# Tuning an antibody Fv against a barstar domain protein

A binder at this site has to cover exposed hydrophobic side chains while satisfying the acidic and basic residues interspersed among them, on a helix and its flanking loops. The target was a barstar (barnase inhibitor) domain-containing protein from Propionibacteriaceae.

Target sequence: MTAAFAPGFYTTETDAASVSGDWRLGGWTPKVLQLPEDLGNDARRIVLVELGRALGLGDVASVDGLASALAGTAPQTVLVWARGTEFADQQAGVWKALAEVLEARAKASPAFAVVLAGRDKKSKERDR

Starting Fv: VH: QVQLQESGPGLVKPSQTLSLTCSFSGFKALSSNSEVGWIRQPSGKGLEWLAYIDWDDDKNYNPSLKSRLTISKDTSKNQVSLKITSVTAADTAVYFCARKLVVYIDYWGQGTLVTVSS VL: DIQMTQSTSSLSASVGDRVTITCRASQRVSSRLAWYQQKPGKAVKLLIYYISFLDSGVPSRFSGSGSGTDYTLTISSLQQEDFATYFCQQDYDTPLTFGQGTKLEIK

Folding the sequences together gives this model.
Amino acid sequence: MTAAFAPGFYTTETDAASVSGDWRLGGWTPKVLQLPEDLGNDARRIVLVELGRALGLGDVASVDGLASALAGTAPQTVLVWARGTEFADQQAGVWKALAEVLEARAKASPAFAVVLAGRDKKSKERDR
Amino acid sequence: QVQLQESGPGLVKPSQTLSLTCSFSGFKALSSNSEVGWIRQPSGKGLEWLAYIDWDDDKNYNPSLKSRLTISKDTSKNQVSLKITSVTAADTAVYFCARKLVVYIDYWGQGTLVTVSS
Amino acid sequence: DIQMTQSTSSLSASVGDRVTITCRASQRVSSRLAWYQQKPGKAVKLLIYYISFLDSGVPSRFSGSGSGTDYTLTISSLQQEDFATYFCQQDYDTPLTFGQGTKLEIK
Repeated sequence: MTAAFAPGFYTTETDAASVSGDWRLGGWTPKVLQLPEDLGNDARRIVLVELGRALGLGDVASVDGLASALAGTAPQTVLVWARGTEFADQQAGVWKALAEVLEARAKASPAFAVVLAGRDKKSKERDR
Repeated sequence: QVQLQESGPGLVKPSQTLSLTCSFSGFKALSSNSEVGWIRQPSGKGLEWLAYIDWDDDKNYNPSLKSRLTISKDTSKNQVSLKITSVTAADTAVYFCARKLVVYIDYWGQGTLVTVSS
Repeated sequence: DIQMTQSTSSLSASVGDRVTITCRASQRVSSRLAWYQQKPGKAVKLLIYYISFLDSGVPSRFSGSGSGTDYTLTISSLQQEDFATYFCQQDYDTPLTFGQGTKLEIK
């Protein structure tokens, strides 16, 4: 069975650049989210700001604001979250609220997907 | 797109109050994550942060200058204003309006020169 | 206050050179470090935030790195339009503070 690029919420060890390339070949528009490893006490504010910038949603200041803004995303947009599983582990409380909104969006129209991607290939290539 | 423009008096005499206004466009409102504020640069010197203000009228001042600074906003006009009391020659600088997005400044105005001179 | 120190106030270089500008913080500032470019007659421009993230539209010849208290901005192949003054900035603790700047001049 050839895997189709479809709406949903996915996790992979594949890096964000490779995920983005694959989904673009599948007819989707990838939007990459990158975050610094040390977010300090501002994790909620930083992730909302950077989600808004990555997805072109303007000024996103709250989780409810994110939910409302996501309805306006173009069809076949895929959010590619670099090191997304690491964020989920390190920021579990913020993650729970965001995951609920993103999962709901991935089930709604127009078509939308989320991929929690692995670490950057450049980090792995430094050991070569 | 996002624009910030400073307006100021150009010349102010010592001991007077310096008043500055920033007019902004290209974003709908200040938020808890998106603040507007002021940074200054004396000639040949570095940048000094002065103050910023957000949607909830929450204000933050540089502690070393706090007693002389007042920041305010007029939401209906998309303006942020700064007053500096009891000015001296040390307050001669280019004054920049800037938008701060949580931890970094993503947009700056062109700056306006204010000279404090007798 | 966190003091940000750019030990070189002026640096001469030629087009095509690799240039490195340094910034030292008086204490750890985590990922809350940014770099700005200032040219005469133009608005100050954000180049890099979170130590190493390029702002939209910034050419890939710019890069940032560093950890702890030592940070660098690198221009891999200097272009004519890159002659400017460069500032680092921290937002880890109040007041926000900037380095005193490094003016990059044509040789």

All structures and binding outcomes here were computed, and none was measured. Numbering is sequential along each chain; binder residues carry VH or VL, and unprefixed residues belong to the target. Each variant was compared with the working design, the best so far, initially the starting Fv.

## VH Y104D

VH Y104, in CDR-H3, hydrogen-bonded to E50 and R53 and lay against R53. With aspartate there, predicted engagement was severely impaired. No reliable pose emerged; probably the short acid sacrificed ring packing and was repelled by E50.

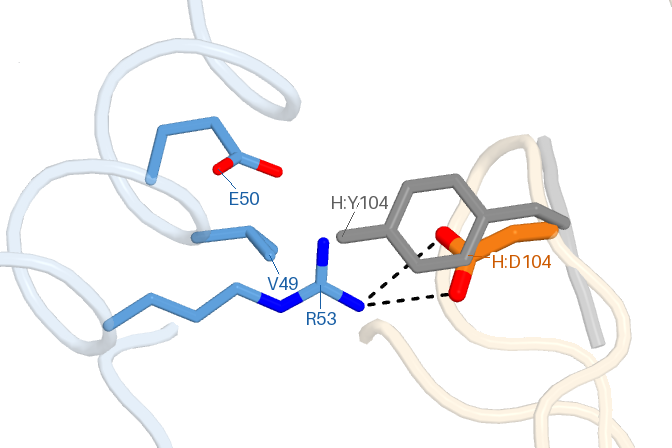
VH Y104D near V49, E50 and R53, with the old side chain gray, the new one orange and target residues blue. The close-ups each come from a single predicted structure, whose polar contacts are dashed; the text follows the consensus of the predictions, so the two can differ.

## VH N33F and VL F53I

VH N33, in CDR-H1, hydrogen-bonded to R45 and touched V49, while VL F53, in CDR-L2, covered Q34, L35 and P36. Prediction placed this pair far below the working design. The pose was uncertain, and this variant alone could not apportion blame.

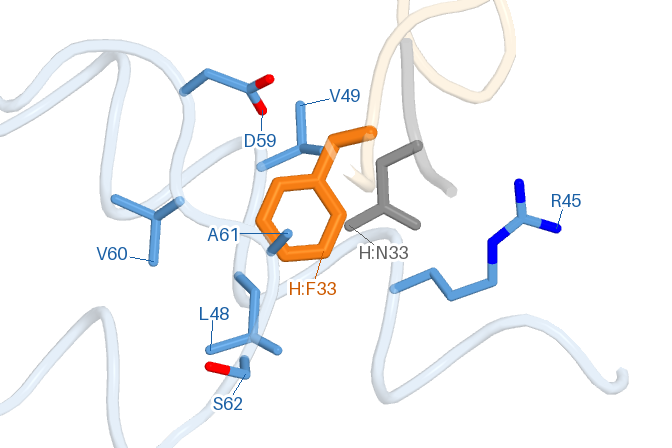
VH N33F overlaid on the working pose, near R45, V49 and A61.

## VH N33K and VL Y50W

Lysine replaced the amide bonded to R45, and tryptophan replaced a CDR-L2 tyrosine that rested on P36 and hydrogen-bonded to E50. For modelled binding, the combination was very harmful. New contacts were unresolved, though repulsion by R45 or crowding by the indole was plausible.

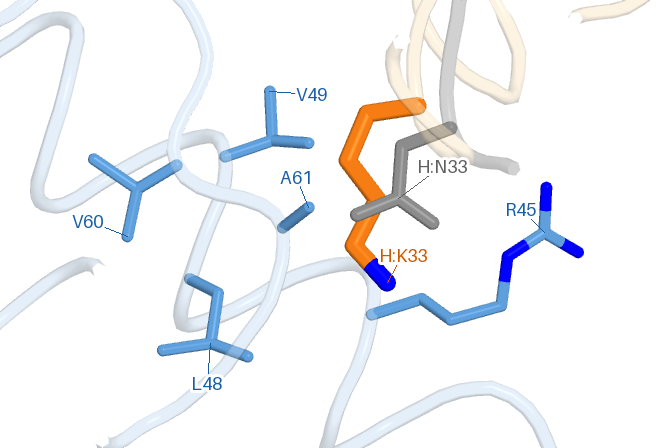
VH N33K near R45, L48 and V49.

## VH S34E

VH S34, in CDR-H1, only grazed D59. The glutamate variant was predicted to bind far less favorably than the working design. It found no dependable orientation, perhaps because its carboxylate would face that of D59.

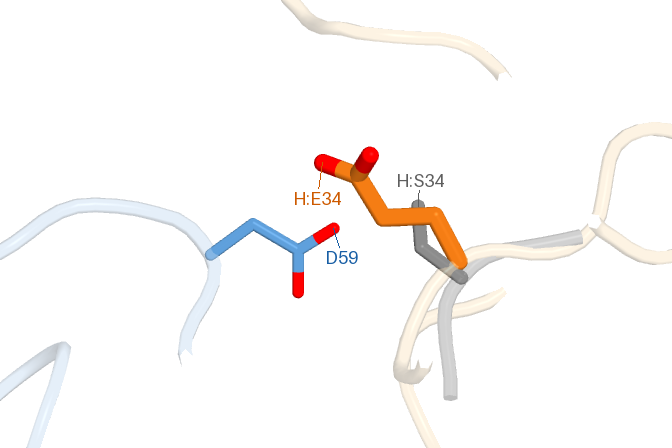
VH S34E overlaid on the working pose, near D59.

## VL Y50Q

Here the tyrosine against P36 and E50 was changed alone. With glutamine installed, the Fv was predicted to be a much inferior binder. Its placement was unclear, but a flexible amide presumably could not replace the ring's broad packing surface.

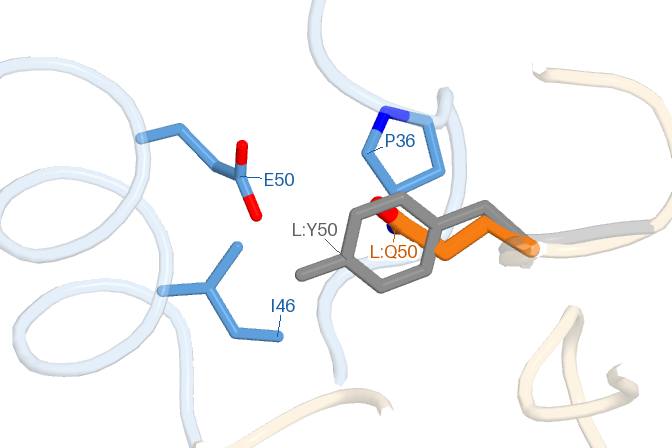
VL Y50Q overlaid on the working pose, near P36, I46 and E50.

## VH S31K and VH V102A

VH S31, in CDR-H1, hydrogen-bonded to D59, and VH V102, in CDR-H3, sat against D42 and R45. Computed affinity fell steeply. With no trustworthy pose, lost valine packing was only one possible cause.

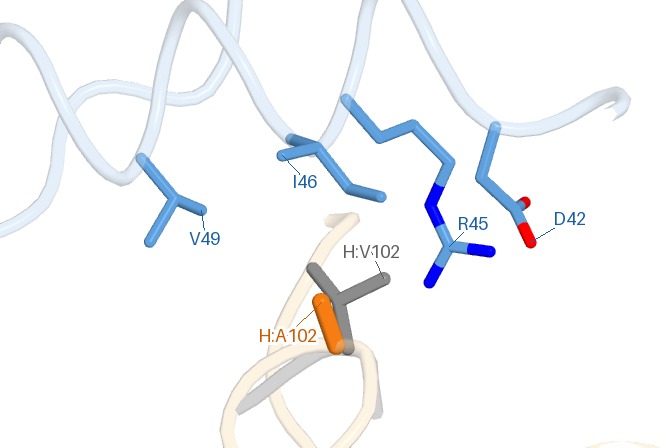
VH V102A overlaid on the working pose, near D42, R45 and V49.

## VH Y104W and VL Y50A

Both tyrosines that hydrogen-bonded to E50 were replaced. With these substitutions, expected engagement was greatly impaired. The complex was poorly defined, possibly reflecting loss of the VL ring, a poor fit for the VH indole, or both.

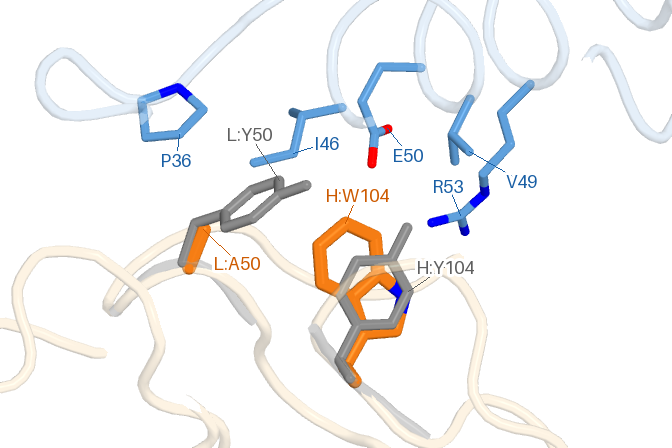
VH Y104W and VL Y50A overlaid on the working pose, near P36, E50 and R53.

## VL F53L

Leucine replaced the phenylalanine lying across Q34, L35 and P36. The calculation ranked this variant far below the working design. No convincing pose remained, suggesting that this loop needed a flat ring as well as hydrophobicity.

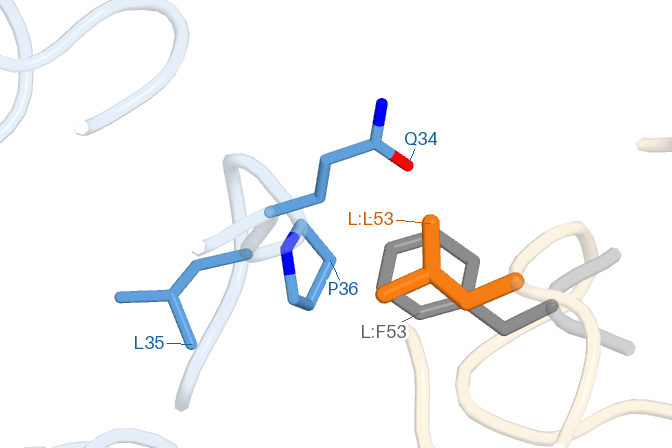
VL F53L near Q34, L35 and P36.

## VH V102Y and VL F53W

The valine against D42 and R45 and the phenylalanine on the Q34–P36 loop were both enlarged. This proved highly detrimental to predicted binding. The geometry was uncertain, but either side chain might have outgrown its space.

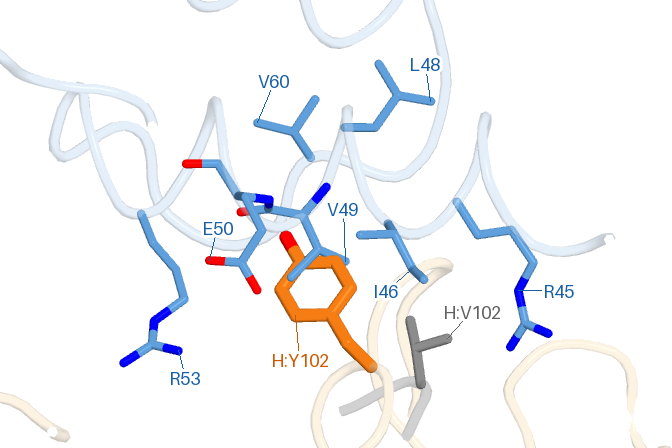
VH V102Y overlaid on the working pose, near R45, I46 and V49.

## VH Y104R and VL R32P

VH Y104 bridged E50 and R53, while VL R32, in CDR-L1, paired with D42 and hydrogen-bonded to the L39 backbone. The variant was computed to bind far less favorably. It could not be placed reliably; proline presumably forfeited those polar contacts, and R53 may have repelled the new arginine.

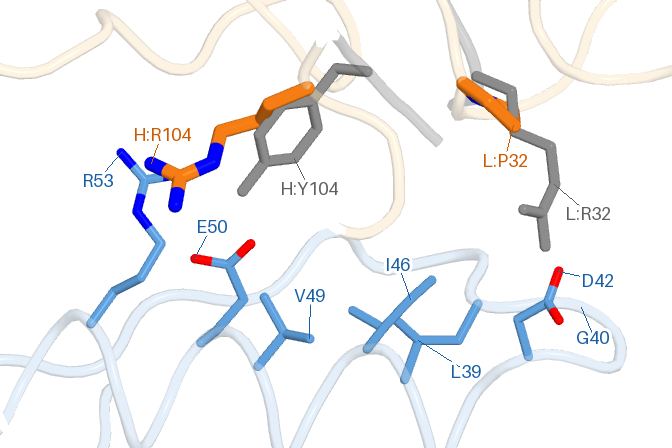
VL R32P and VH Y104R overlaid on the working pose, near L39, D42, E50 and R53.

## VH L101I

VH L101, in CDR-H3, leaned on V49. With isoleucine installed, the Fv was predicted to be an inferior binder, though the loss was smaller than the preceding ones. The pose was doubtful; branching nearer the backbone may have spoiled the fit.

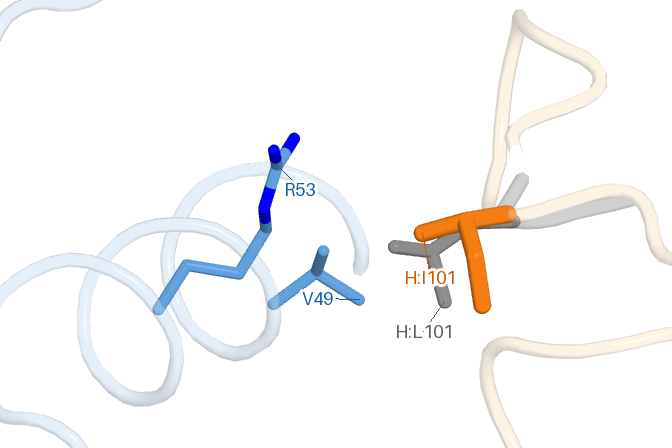
VH L101I overlaid on the working pose, near V49 and R53.

## VL Y49K and VL Y50I

The framework residue VL Y49 brushed E50 and R53, while VL Y50 contacted P36 and E50. Modelled affinity fell. No new contacts could be assigned, and although the loss fitted a need for the VL Y50 ring, the lysine could have contributed.

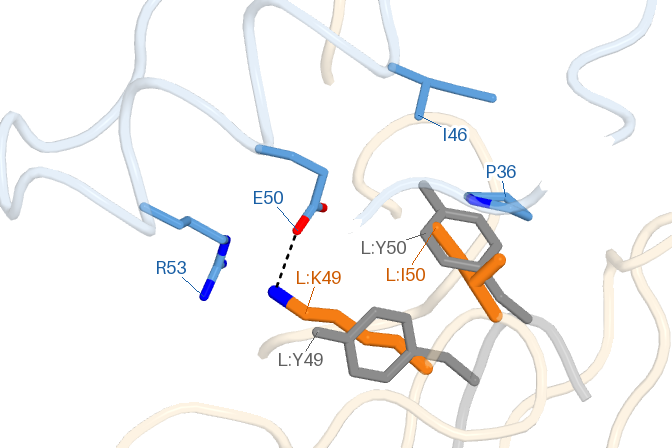
VL Y49K and VL Y50I near P36, I46, E50 and R53.

## VH N33R and VL S31N

VH N33 contacted R45 and V49, and VL S31, in CDR-L1, touched P36. With both replaced, predicted engagement was badly impaired. The arrangement was unresolved; arginine beside R45 was a reasonable suspect, but was never tested alone.

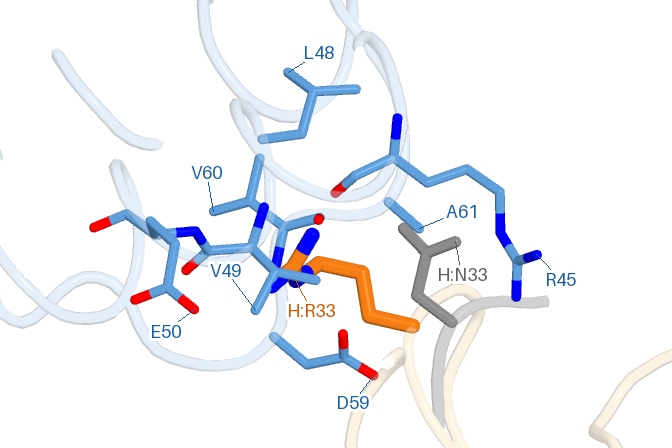
VH N33R overlaid on the working pose, near R45, V49 and D59.

## VH S31R and VL Y50N

These substitutions removed the serine bonded to D59 and the tyrosine against P36 and E50. Prediction put the variant far beneath the working design. It lacked a credible pose, and loss of the ring may again have mattered.

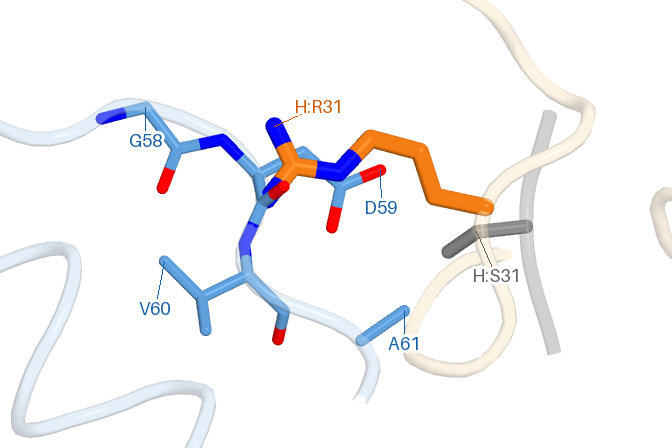
VH S31R overlaid on the working pose, near D59, V60 and A61.

## VH L30F and VH S31N

In CDR-H1, VH L30 had no persistent target contact, while VH S31 bonded to D59. For computed binding, the pair was essentially inconsequential, and it was not kept. VH F30 made no lasting contact either, VH N31 rested on A61, and VH R99 gained a salt bridge to D59, perhaps offsetting the lost hydrogen bond.

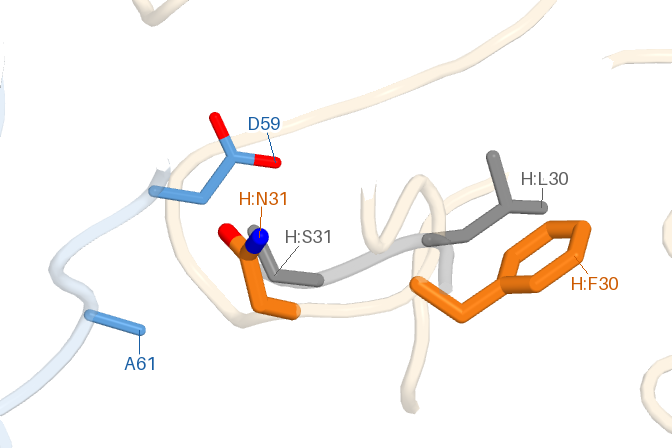
VH L30F and VH S31N, shown with D59 and A61.

## VL S30R

VL S30, in CDR-L1, hydrogen-bonded to D38. The arginine variant was predicted to bind more favorably, and it became the working design. VL R30 lay along D38 and formed a salt bridge with it, so charge pairing with this acidic loop was the likely benefit. Elsewhere, VH D106 gained a salt bridge to R53, and VL Y50 lost its hydrogen bond to E50, suggesting that bond was dispensable.

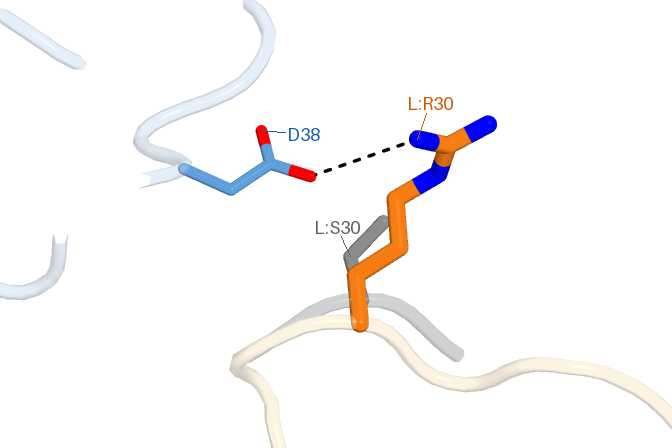
VL S30R beside D38.

## VH N33F and VH V103H

In the working design, now carrying VL S30R, VH N33 touched R45 and V49 and hydrogen-bonded to R45 and the V60 backbone. VH V103, in CDR-H3, had no stable contact. With both substitutions installed, the Fv was predicted to be a superior binder, and both were kept.

VH F33 nestled against R45, L48, V49 and A61, while VH H103 hydrogen-bonded to D42 and packed against it and I46. VH V102 exchanged D42 for V49, VL R32 gained a hydrogen bond to the D38 backbone, and VL Y50 stopped packing against E50. Fuller coverage of the helix probably helped, although neither substitution was isolated. The earlier loss with VH N33F may therefore have come from its partner, VL F53I, consistent with the result for VL F53L.

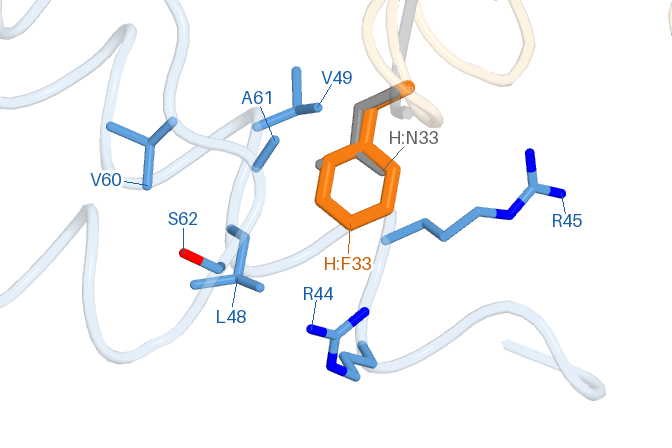
VH N33F near R45, L48, V49 and A61.

## What this target wants from a binder

The best design combined VL S30R, VH N33F and VH V103H, and was predicted to bind far better than the start, with a confidently modelled interface.

Final Fv: VH: QVQLQESGPGLVKPSQTLSLTCSFSGFKALSSFSEVGWIRQPSGKGLEWLAYIDWDDDKNYNPSLKSRLTISKDTSKNQVSLKITSVTAADTAVYFCARKLVHYIDYWGQGTLVTVSS VL: DIQMTQSTSSLSASVGDRVTITCRASQRVRSRLAWYQQKPGKAVKLLIYYISFLDSGVPSRFSGSGSGTDYTLTISSLQQEDFATYFCQQDYDTPLTFGQGTKLEIK

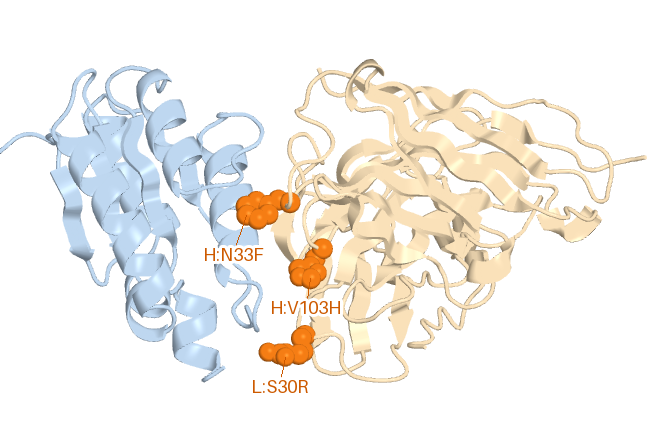
The final complex, with the target pale blue, the binder pale orange and the substituted side chains as orange spheres.

The predictions favored hydrophobic cover around V49, supplied by VH F33, VH L101 and VH V102, with VH H103 adding a polar ring at D42 and I46. They favored aromatic rings at VL Y50 and VL F53 over P36, and a tyrosine at VH Y104 to link E50 and R53. Around this core they favored complementary charges: VL R30 with D38, VL R32 with D42, VH R99 with D59, and VH D106 and VL D55 with R53.

Single substitutions argued against acids at VH 34 or VH 104, against giving up the rings at VL 50 or VL 53, and even against isoleucine at VH 101. Basic residues at VH 31 or VH 33, resizing VH V102, and proline at VL 32 also looked unfavorable, but only in paired substitutions, so those cautions were less certain.